# Shaping an antibody Fv against an addiction module antidote protein

The target is an addiction module antidote protein from Gammaproteobacteria: MGKTAEFKTSDYLQSEQDRAEYLKVALESNDDKLILLAMREIIDSMGGMSQLSQDTGLARESLYRTLSKKGNPRFDTLIKLLDYIGLEIDFIPKHKKAV

The starting antibody Fv, numbered sequentially along each chain, is: VH: DVKLQESGGGLVQPGGSLKLSCAASGFTFSSFPMSWVRQTPEKRLEWVAYINRDGSRTYYPDTVKGRFTISRDNAKNTLYLQMNSLKEDTAMYYCARHRGPLEPEDSREVWGAGTTVTVSS VL: DIQMTQSPSSLSASLGGKVTITCKASQDIEEYLAWYQHKPGKGPRLLIHYADFEQPGIPSRFSGSGSGRDYSFSISNLEPEDIATYYCLQDFNGFTFGGGTKLEIK

Computed backbone of the complex, before any changes:
Amino acid sequence: MGKTAEFKTSDYLQSEQDRAEYLKVALESNDDKLILLAMREIIDSMGGMSQLSQDTGLARESLYRTLSKKGNPRFDTLIKLLDYIGLEIDFIPKHKKAV
Amino acid sequence: DVKLQESGGGLVQPGGSLKLSCAASGFTFSSFPMSWVRQTPEKRLEWVAYINRDGSRTYYPDTVKGRFTISRDNAKNTLYLQMNSLKEDTAMYYCARHRGPLEPEDSREVWGAGTTVTVSS
Amino acid sequence: DIQMTQSPSSLSASLGGKVTITCKASQDIEEYLAWYQHKPGKGPRLLIHYADFEQPGIPSRFSGSGSGRDYSFSISNLEPEDIATYYCLQDFNGFTFGGGTKLEIK
Repeated sequence: MGKTAEFKTSDYLQSEQDRAEYLKVALESNDDKLILLAMREIIDSMGGMSQLSQDTGLARESLYRTLSKKGNPRFDTLIKLLDYIGLEIDFIPKHKKAV
Repeated sequence: DVKLQESGGGLVQPGGSLKLSCAASGFTFSSFPMSWVRQTPEKRLEWVAYINRDGSRTYYPDTVKGRFTISRDNAKNTLYLQMNSLKEDTAMYYCARHRGPLEPEDSREVWGAGTTVTVSS
Repeated sequence: DIQMTQSPSSLSASLGGKVTITCKASQDIEEYLAWYQHKPGKGPRLLIHYADFEQPGIPSRFSGSGSGRDYSFSISNLEPEDIATYYCLQDFNGFTFGGGTKLEIK
């Protein structure tokens, strides 16, 4: 288990609200690498990749590749990960301000 | 600009004490975990202390546990390292800001230039 | 305690060339591995974390890879500014730096 990483990340990623806000900021960047990094850090705050593998049945090596810099999670994998971390997708219309 | 500046280094006798400071500017200090890291004369790097954002959690390796105390004053934007019972602790001491929260521009790790502590009999 | 064995301790290479540095952990560290650059008179600079994630603003000629116990760091298209000492760091359990690799440009 990643004891140091969990210790470092738990300070700001303890609640589902903290995790949602963190991921929201990452998504606003439109940078796939930052999004994958944010997901990795959220998982670290929850016991790490080993715990995720145990709880989901997904192979640990596959999870590392999925969340690596070059990872491209399938949509069904992404949904499982979001469910694991206690989040769901919500769609907000792109709203144009009246000026 | 994001900046960390260490101070308080100097010459100290074995068994003595010294307190290092690290002044932070250019970012929201209270939003970031901090550490002290040292480089020995043999050019090895050693992590020596970690503190979370509000100071409620600290962590030390066994080599300094019980002798060193990391603390922070978020109102003064300052990180501290109290070093007691000094012995084989001669090194350049660096203040480090860990990757912190939520803003991509503020996500990077930042280090100071260091302050030298010499323990000499 | 996790030990990090970094190789080689020093390197000499030509401008425009490529070098590779390795770190081996005493146990599986699950890609909790970072690479740092350290130049005299400055603090260390984080280049890569989680084995292969580059920090913002780091040139693409720096790369990292590895898993389990075995990790590598490479610099391609060497430039004079790359003269430095490089360290790996594990932060899986505790914090442990490798012994460092001094890079010289011949």

All structures here, and all verdicts on whether binding improves or weakens, come from computation rather than measurement.

## CDR-H2 and the light-chain loops

The first variant puts histidine in place of heavy-chain Arg53, glutamine in place of light-chain Glu31 and serine in place of light-chain Phe92. On the target, the arginine forms a salt bridge with Asp11, the glutamate rests against Tyr64, and the phenylalanine covers Met1 and Gly2 while pairing its backbone with Lys3 and Thr4.

Predicted affinity rises sharply, and this variant becomes the template, the design on which further substitutions are made. The histidine packs and hydrogen-bonds with target Tyr12, while heavy-chain Arg57 takes over the bridge to target Asp11. The glutamine stays on target Tyr64, and the serine's backbone pairs with target Thr4 and Ala5. Engaging a new aromatic partner while keeping the aspartate paired may help, but no single substitution can be credited.

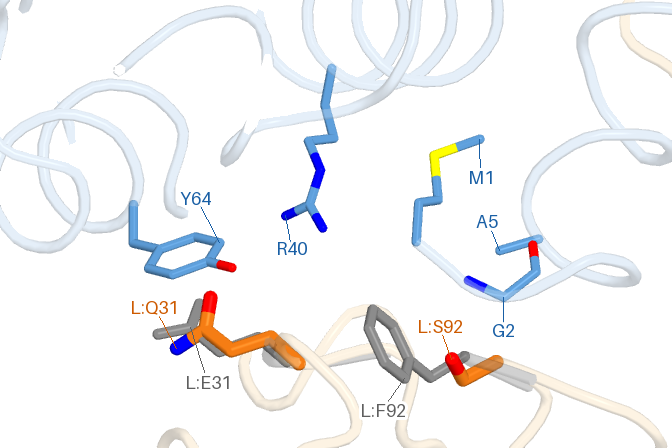
Light-chain Ser92 and Gln31 near target Met1, Ala5 and Tyr64, with old side chains gray, new ones orange and target residues blue. Dashes in these pictures mark polar contacts in a single prediction; the text counts only contacts that most of the models share.

Next come histidines in place of heavy-chain Asn52 and Arg57, with threonine in place of light-chain Phe53. The asparagine grazes target Asp11 and Tyr12, the arginine holds target Phe7 and Asp11, and the phenylalanine lies across target Leu36, Leu37 and Leu67 through Lys69. The predicted loss is large. The complex cannot be modelled reliably, so lost charge pairing and hydrophobic cover are only possible causes.

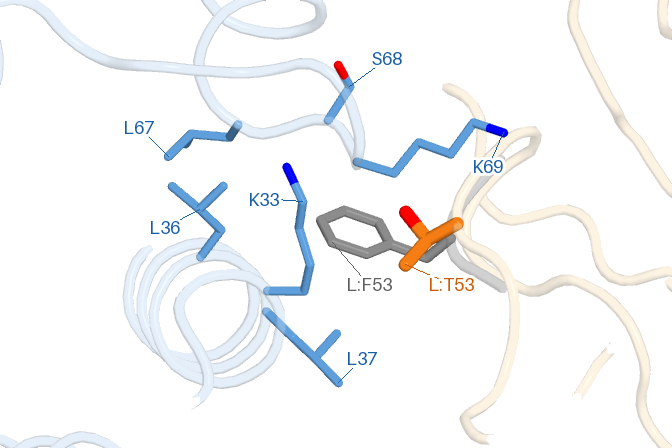
Threonine in place of light-chain Phe53, overlaid on the template's pose near target Leu36, Leu37 and Lys69.

Another variant has lysine in place of heavy-chain Arg57, phenylalanine in place of light-chain Tyr50 and arginine in place of light-chain Phe53. Besides revisiting the contacts just described, it alters a tyrosine that spans target Leu37, Arg40, Glu41 and Asp44 and hydrogen-bonds to that aspartate. Predicted affinity falls steeply, again without a trustworthy pose. Removing the hydroxyl and placing a charge beside leucines could both be costly.

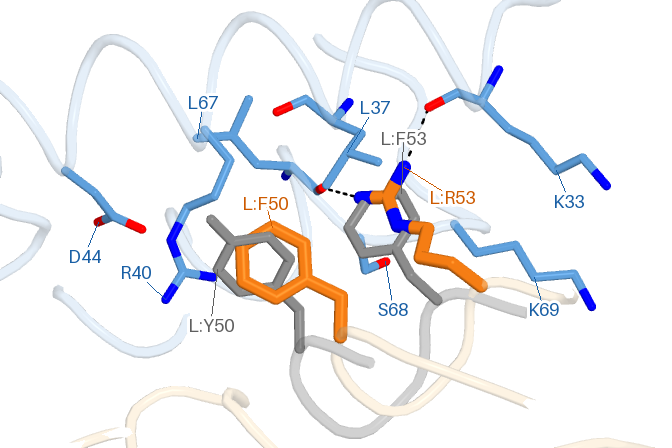
Light-chain Arg53 and Phe50 with target Leu37, Arg40, Asp44 and Lys69.

## The CDR3 loops and their neighbours

Threonine in place of light-chain Asp91 changes a residue that forms a salt bridge with target Lys8 and a backbone hydrogen bond with target Ala5. The result is a predicted loss. Threonine only brushes this stretch of the target, and the likely cost is leaving the lysine without its acidic partner.

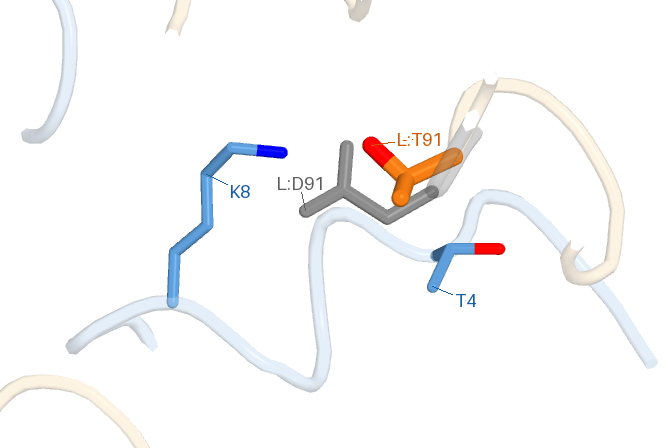
Threonine in place of light-chain Asp91, beside target Thr4 and Lys8.

With asparagine in place of heavy-chain Pro104, which sits against target Tyr22 and Val25, predicted affinity falls a long way. The asparagine finds no lasting contact, and heavy-chain His53 shifts from target Tyr12 toward Asp11. Proline probably supplies both a nonpolar surface and a restraint on the loop's shape.

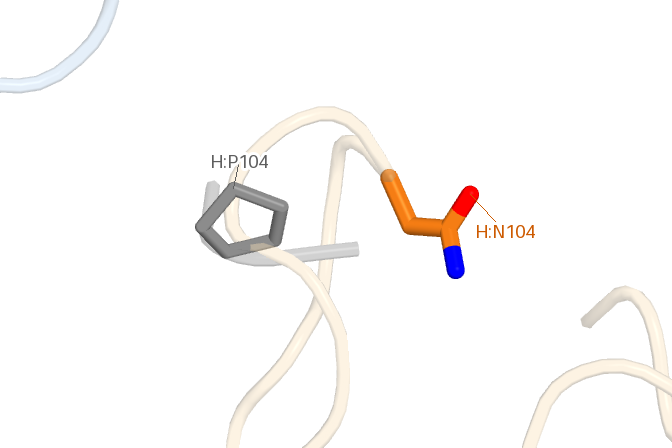
Asparagine in place of heavy-chain Pro104, with the template overlaid on the new pose and no target residue close enough to draw.

Leucine in place of heavy-chain Asn52 alters a side chain at the fringe of target Asp11 and Tyr12. A large predicted loss follows, with no dependable structure to explain it. Leucine is similar in size but its side chain cannot hydrogen-bond, which may make it a poor neighbour for a carboxylate.

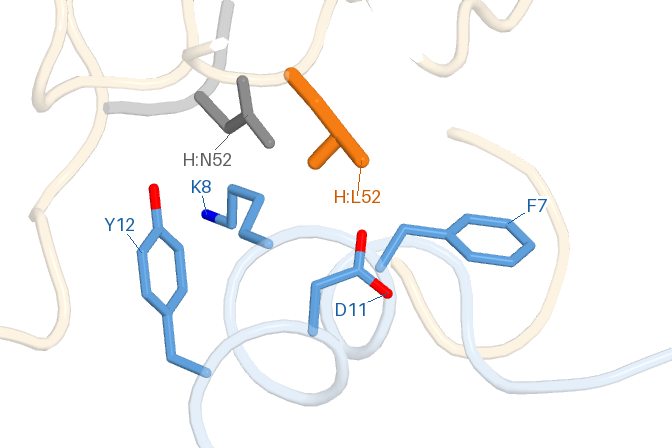
Leucine in place of heavy-chain Asn52, with target Asp11 and Tyr12.

## Around target Ala5 and Asp44

The next substitution is histidine in place of light-chain Tyr32, whose ring touches target Met1, Ala5 and Asp44 and which hydrogen-bonds to the aspartate. It brings a predicted gain and joins the template. Histidine keeps that bond and the contacts with target Met1 and Ala5. Nearby, light-chain Gln31 gains a hydrogen bond to target Arg40, although light-chain Glu30 loses its bridge to target Arg60. The smaller ring may do the same polar job while letting the loop settle better.

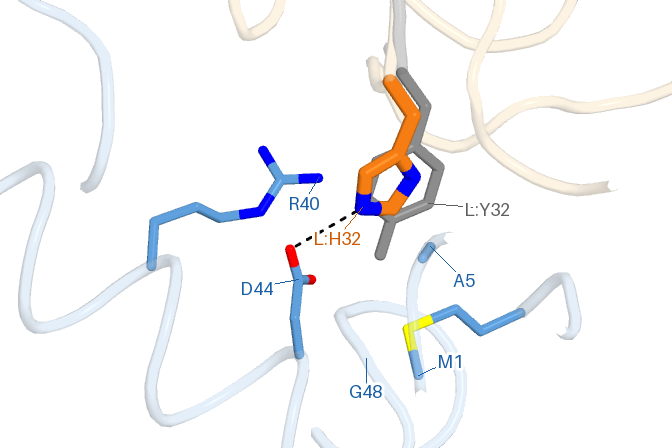
Histidine in place of light-chain Tyr32, among target Met1, Ala5, Arg40 and Asp44.

A further variant combines glutamine in place of heavy-chain Asn52, leucine in place of light-chain Asp91 and tyrosine in place of light-chain Phe95. The asparagine now hydrogen-bonds to target Asp11, the aspartate pairs with target Lys8, and the phenylalanine touches target Thr4 and Lys8. Predicted affinity falls sharply. Glutamine turns to target Tyr12 and tyrosine reaches target Ala5 through Phe7, but leucine offers target Lys8 only a backbone hydrogen bond. The new contacts apparently cannot replace the old ones.

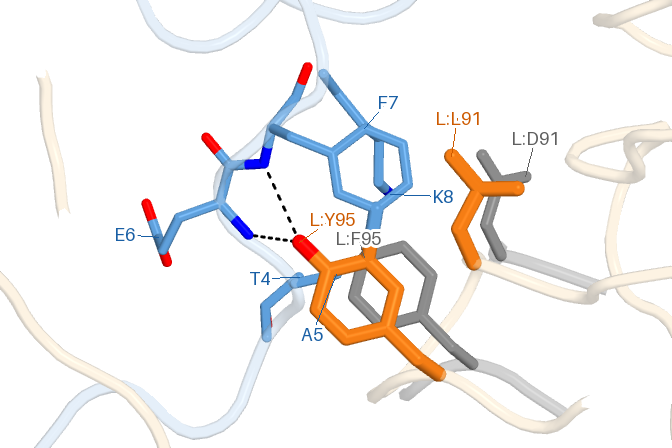
Light-chain Tyr95 and Leu91 along target Thr4 through Lys8.

The light chain then receives phenylalanine in place of Glu30, asparagine in place of Tyr50 and tryptophan in place of Asn93. On the target, the glutamate contacts Met1, Arg40 and Ser50, the tyrosine lies along the helix bearing Asp44, and the original asparagine meets Gly2 and Lys3. This gives a large predicted loss. Both new aromatic residues find packing at target Met1, but light-chain Asn50 hardly reaches the helix. Uncovering that surface may outweigh what the added rings provide.

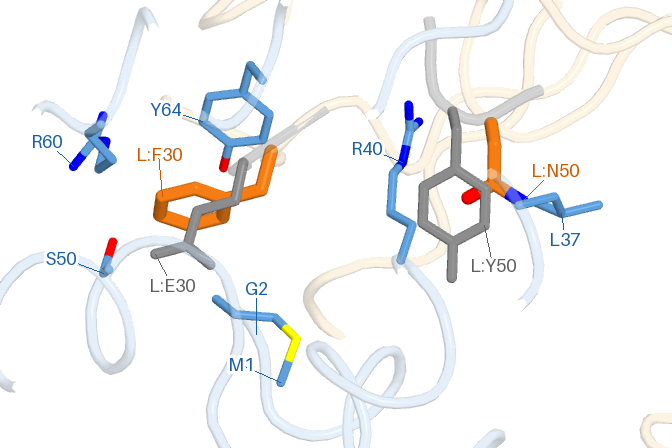
Light-chain Phe30 and Asn50 with target Met1, Leu37, Arg60 and Tyr64.

## The rim and CDR-H3

Isoleucine in place of heavy-chain Tyr59 comes with aspartate in place of heavy-chain Ser107 and lysine in place of light-chain Asp52. The tyrosine leans on target Phe7, while the serine merely skims target Leu34 and the original aspartate skims target Ser68 and Lys69. Predicted affinity falls heavily, and the binder's placement is uncertain. Lost aromatic packing or repulsion between lysines could contribute.

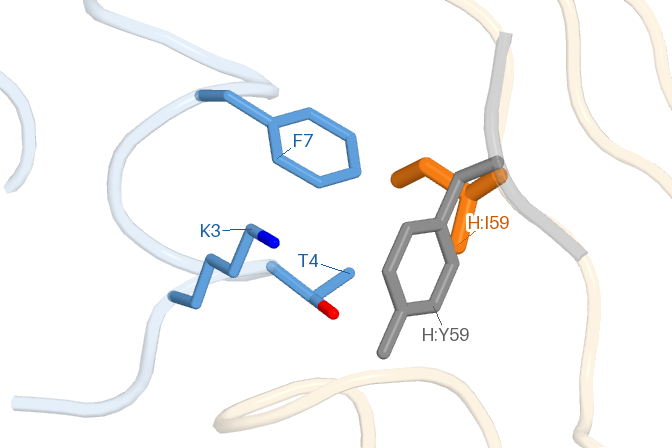
Isoleucine in place of heavy-chain Tyr59, overlaid on the template's pose near target Lys3, Thr4 and Phe7.

Another variant carries threonines in place of heavy-chain Pro104 and light-chain Glu30, plus isoleucine in place of light-chain Gln31. On the target, the proline touches Tyr22 and Val25, the glutamate Met1, Arg40 and Ser50, and the glutamine Arg40 and Tyr64. The predicted loss is large. Both new light-chain residues rest on target Tyr64 without the former hydrogen bonds. Heavy-chain Thr104 makes no stable contact, echoing asparagine there and again suggesting a role for proline.

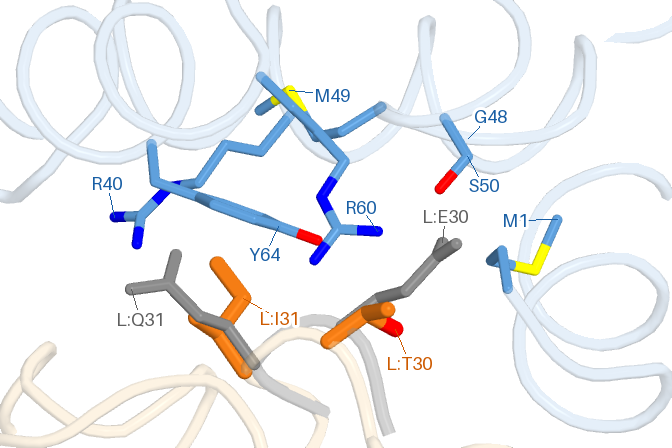
Light-chain Thr30 and Ile31 near target Arg40, Ser50 and Tyr64.

Next are glutamate in place of heavy-chain His98, glutamine in place of heavy-chain Glu103 and, once more, threonine in place of light-chain Asp91. Neither original heavy-chain residue contacts the target consistently, whereas the aspartate pairs with target Lys8.

Predicted affinity rises, and all three substitutions enter the template. Heavy-chain Glu98 now forms the salt bridge with target Lys8, the threonine keeps the backbone bond to target Ala5, and the glutamine grazes target Val25. The same threonine gives a predicted loss when tried alone, so the likely lesson is that the lysine needs an acidic partner, which either chain can supply.

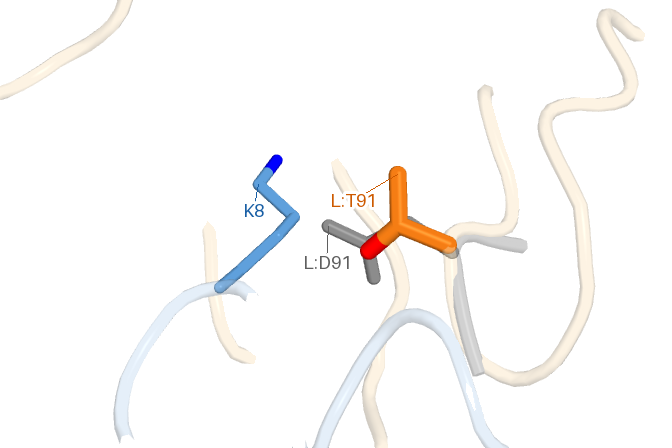
Threonine in place of light-chain Asp91, beside target Lys8.

## Target Phe7 and the helix bearing Glu41

The heavy chain now takes tyrosines in place of Asn52 and Arg57, and proline in place of Glu98. The asparagine and arginine both hold target Asp11, the arginine also touches target Phe7, and the glutamate pairs with target Lys8. Predicted affinity falls far below the template's. Neither tyrosine finds a steady partner, while target Phe7 meets the proline and heavy-chain Ser35 and Trp47. This suggests that the target slips once its polar anchors are gone.

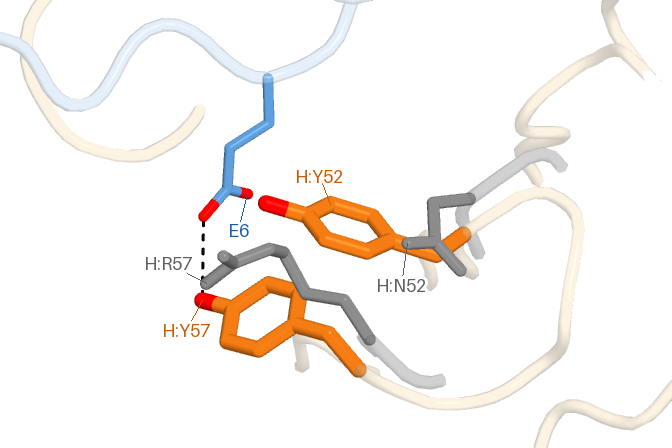
Heavy-chain Tyr57 and Tyr52 with target Glu6, the template overlaid on the new pose.

Isoleucine in place of heavy-chain Tyr50 is combined with aspartate in place of light-chain Glu30 and lysine in place of light-chain Tyr50. The old residues contact, respectively, target Phe7; target Met1, Ser50 and Arg60; and the target helix from Leu37 to Asp44. A large predicted loss results, even though the lysine forms salt bridges with target Glu41 and Asp44. Isoleucine still touches target Phe7, but the new aspartate sits near target Asp44, which loses its hydrogen bond to light-chain His32. Charge repulsion and the missing rings may outweigh the added bridges.

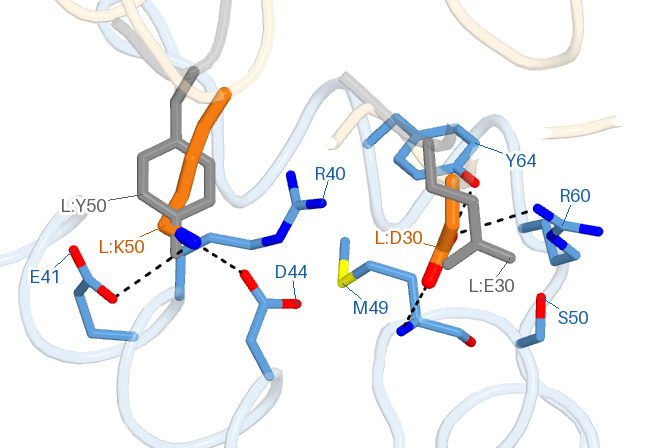
Light-chain Asp30 and Lys50 among target Glu41, Asp44, Met49 and Arg60.

Phenylalanine in place of heavy-chain Tyr50 removes only the hydroxyl from a ring lying against target Phe7. Predicted affinity falls steeply. The ring contact survives, but packing is lost elsewhere, between heavy-chain His53 and target Tyr12 and between heavy-chain Pro104 and target Val25. The hydroxyl seems to matter, though the residue's own contacts do not explain why.

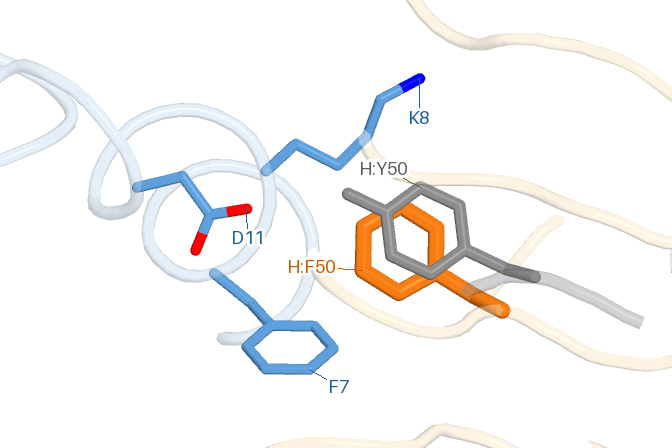
Phenylalanine in place of heavy-chain Tyr50, beside target Phe7, Lys8 and Asp11.

## CDR-L3 and CDR-H1

One variant joins lysine in place of heavy-chain Gln103, glutamate in place of light-chain Asp28 and phenylalanine in place of light-chain Gly94. The originals respectively graze target Val25, pair with target Arg60 and make a backbone hydrogen bond to target Thr4. The predicted loss is large, yet all these contacts persist and so offer no explanation. Heavy-chain packing loosens at target Asp11, Tyr12 and Val25, perhaps reflecting a shift in the overall fit.

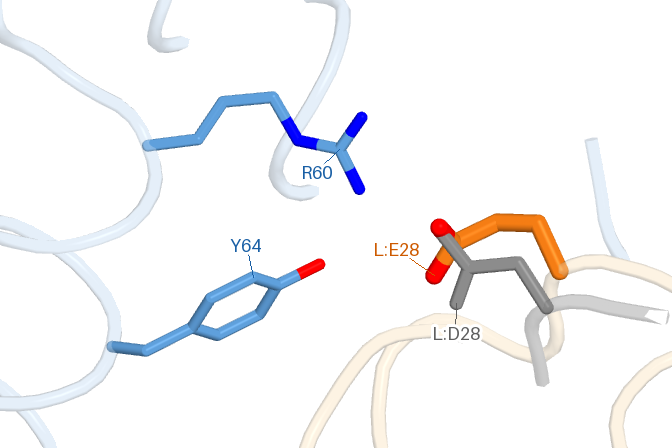
Glutamate in place of light-chain Asp28, near target Arg60 and Tyr64.

Aspartate in place of heavy-chain Pro33 accompanies asparagine in place of light-chain Tyr50 and threonine in place of light-chain Gly94. On the target, the proline touches Tyr12, the tyrosine covers the Asp44 helix and the glycine bonds to Thr4. Predicted affinity falls greatly. Threonine preserves the backbone bond, but asparagine again scarcely reaches the helix and the aspartate lands near target Asp11. Lost packing and like-charge repulsion are both plausible causes.

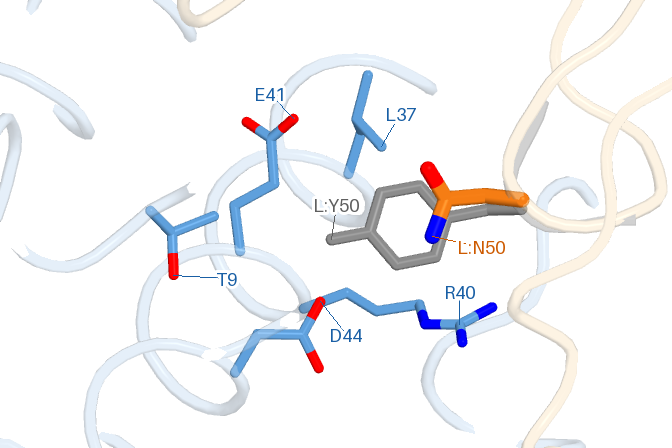
Asparagine in place of light-chain Tyr50, with target Leu37, Arg40, Glu41 and Asp44.

Arginine in place of heavy-chain Ser31 comes with proline in place of heavy-chain Arg57 and isoleucine in place of light-chain Phe95. The serine has no regular partner, the original arginine holds target Phe7 and Asp11, and the phenylalanine touches target Thr4 and Lys8. The outcome is a large predicted loss. The new arginine makes a backbone hydrogen bond to target Tyr12, but proline retains only target Phe7 and isoleucine only target Thr4. Losing the salt bridge to target Asp11 probably contributes.

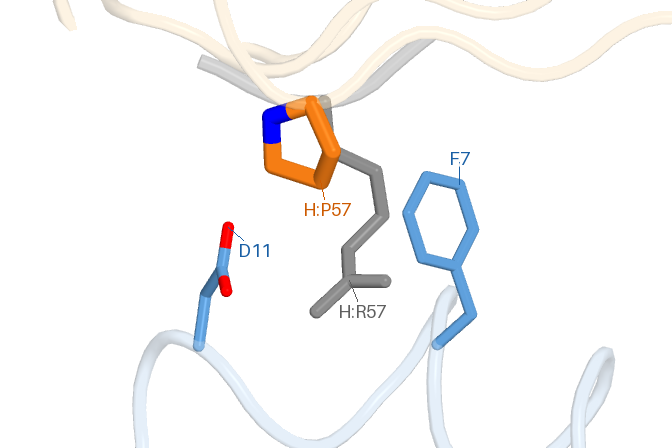
Proline in place of heavy-chain Arg57, beside target Phe7 and Asp11.

## The whole interface

The best design is the current template, a large predicted gain over the start with a confidently modelled interface. It carries heavy-chain His53, Glu98 and Gln103, and light-chain Gln31, His32, Thr91 and Ser92.

Its sequence is: VH: DVKLQESGGGLVQPGGSLKLSCAASGFTFSSFPMSWVRQTPEKRLEWVAYINHDGSRTYYPDTVKGRFTISRDNAKNTLYLQMNSLKEDTAMYYCARERGPLQPEDSREVWGAGTTVTVSS VL: DIQMTQSPSSLSASLGGKVTITCKASQDIEQHLAWYQHKPGKGPRLLIHYADFEQPGIPSRFSGSGSGRDYSFSISNLEPEDIATYYCLQTSNGFTFGGGTKLEIK

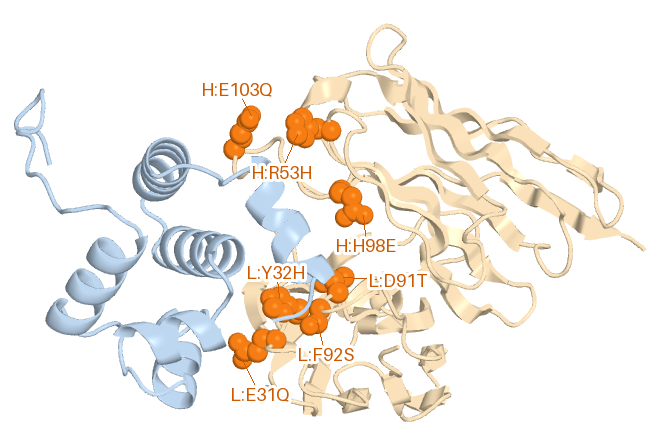
The final complex, with the target pale blue, the binder pale orange and side chains that differ from the start as orange spheres.

Along the target's N-terminal segment, the predictions favor an acid for Lys8, supplied by heavy-chain Glu98, and a hydrogen-bond donor and positive charge for Asp11, supplied by heavy-chain Asn52 and Arg57. They favor heavy-chain Tyr50, hydroxyl included, and Tyr59 against target Phe7, with heavy-chain Pro33 and His53 against target Tyr12. Small residues at light-chain positions 91, 92 and 94 accompany the backbone hydrogen bonds around target Thr4 and Ala5.

On the remaining helices, the predictions favor proline at heavy-chain 104 near target Val25, tyrosine at light-chain 50 and histidine at light-chain 32 bonding to target Asp44, and phenylalanine at light-chain 53 over target Leu36 and Leu37. Heavy-chain Arg99 pairs with target Glu41, and light-chain Asp28 and Glu30 with target Arg60. Preferences tested by single substitutions are the firmest, while the others rest on combined changes or modelled contacts alone.

The predictions argue against leaving target Lys8 or Asp11 unpaired, placing acids beside target Asp11 or Asp44, and trading well-seated rings for smaller or charged side chains, even when the trade creates new contacts.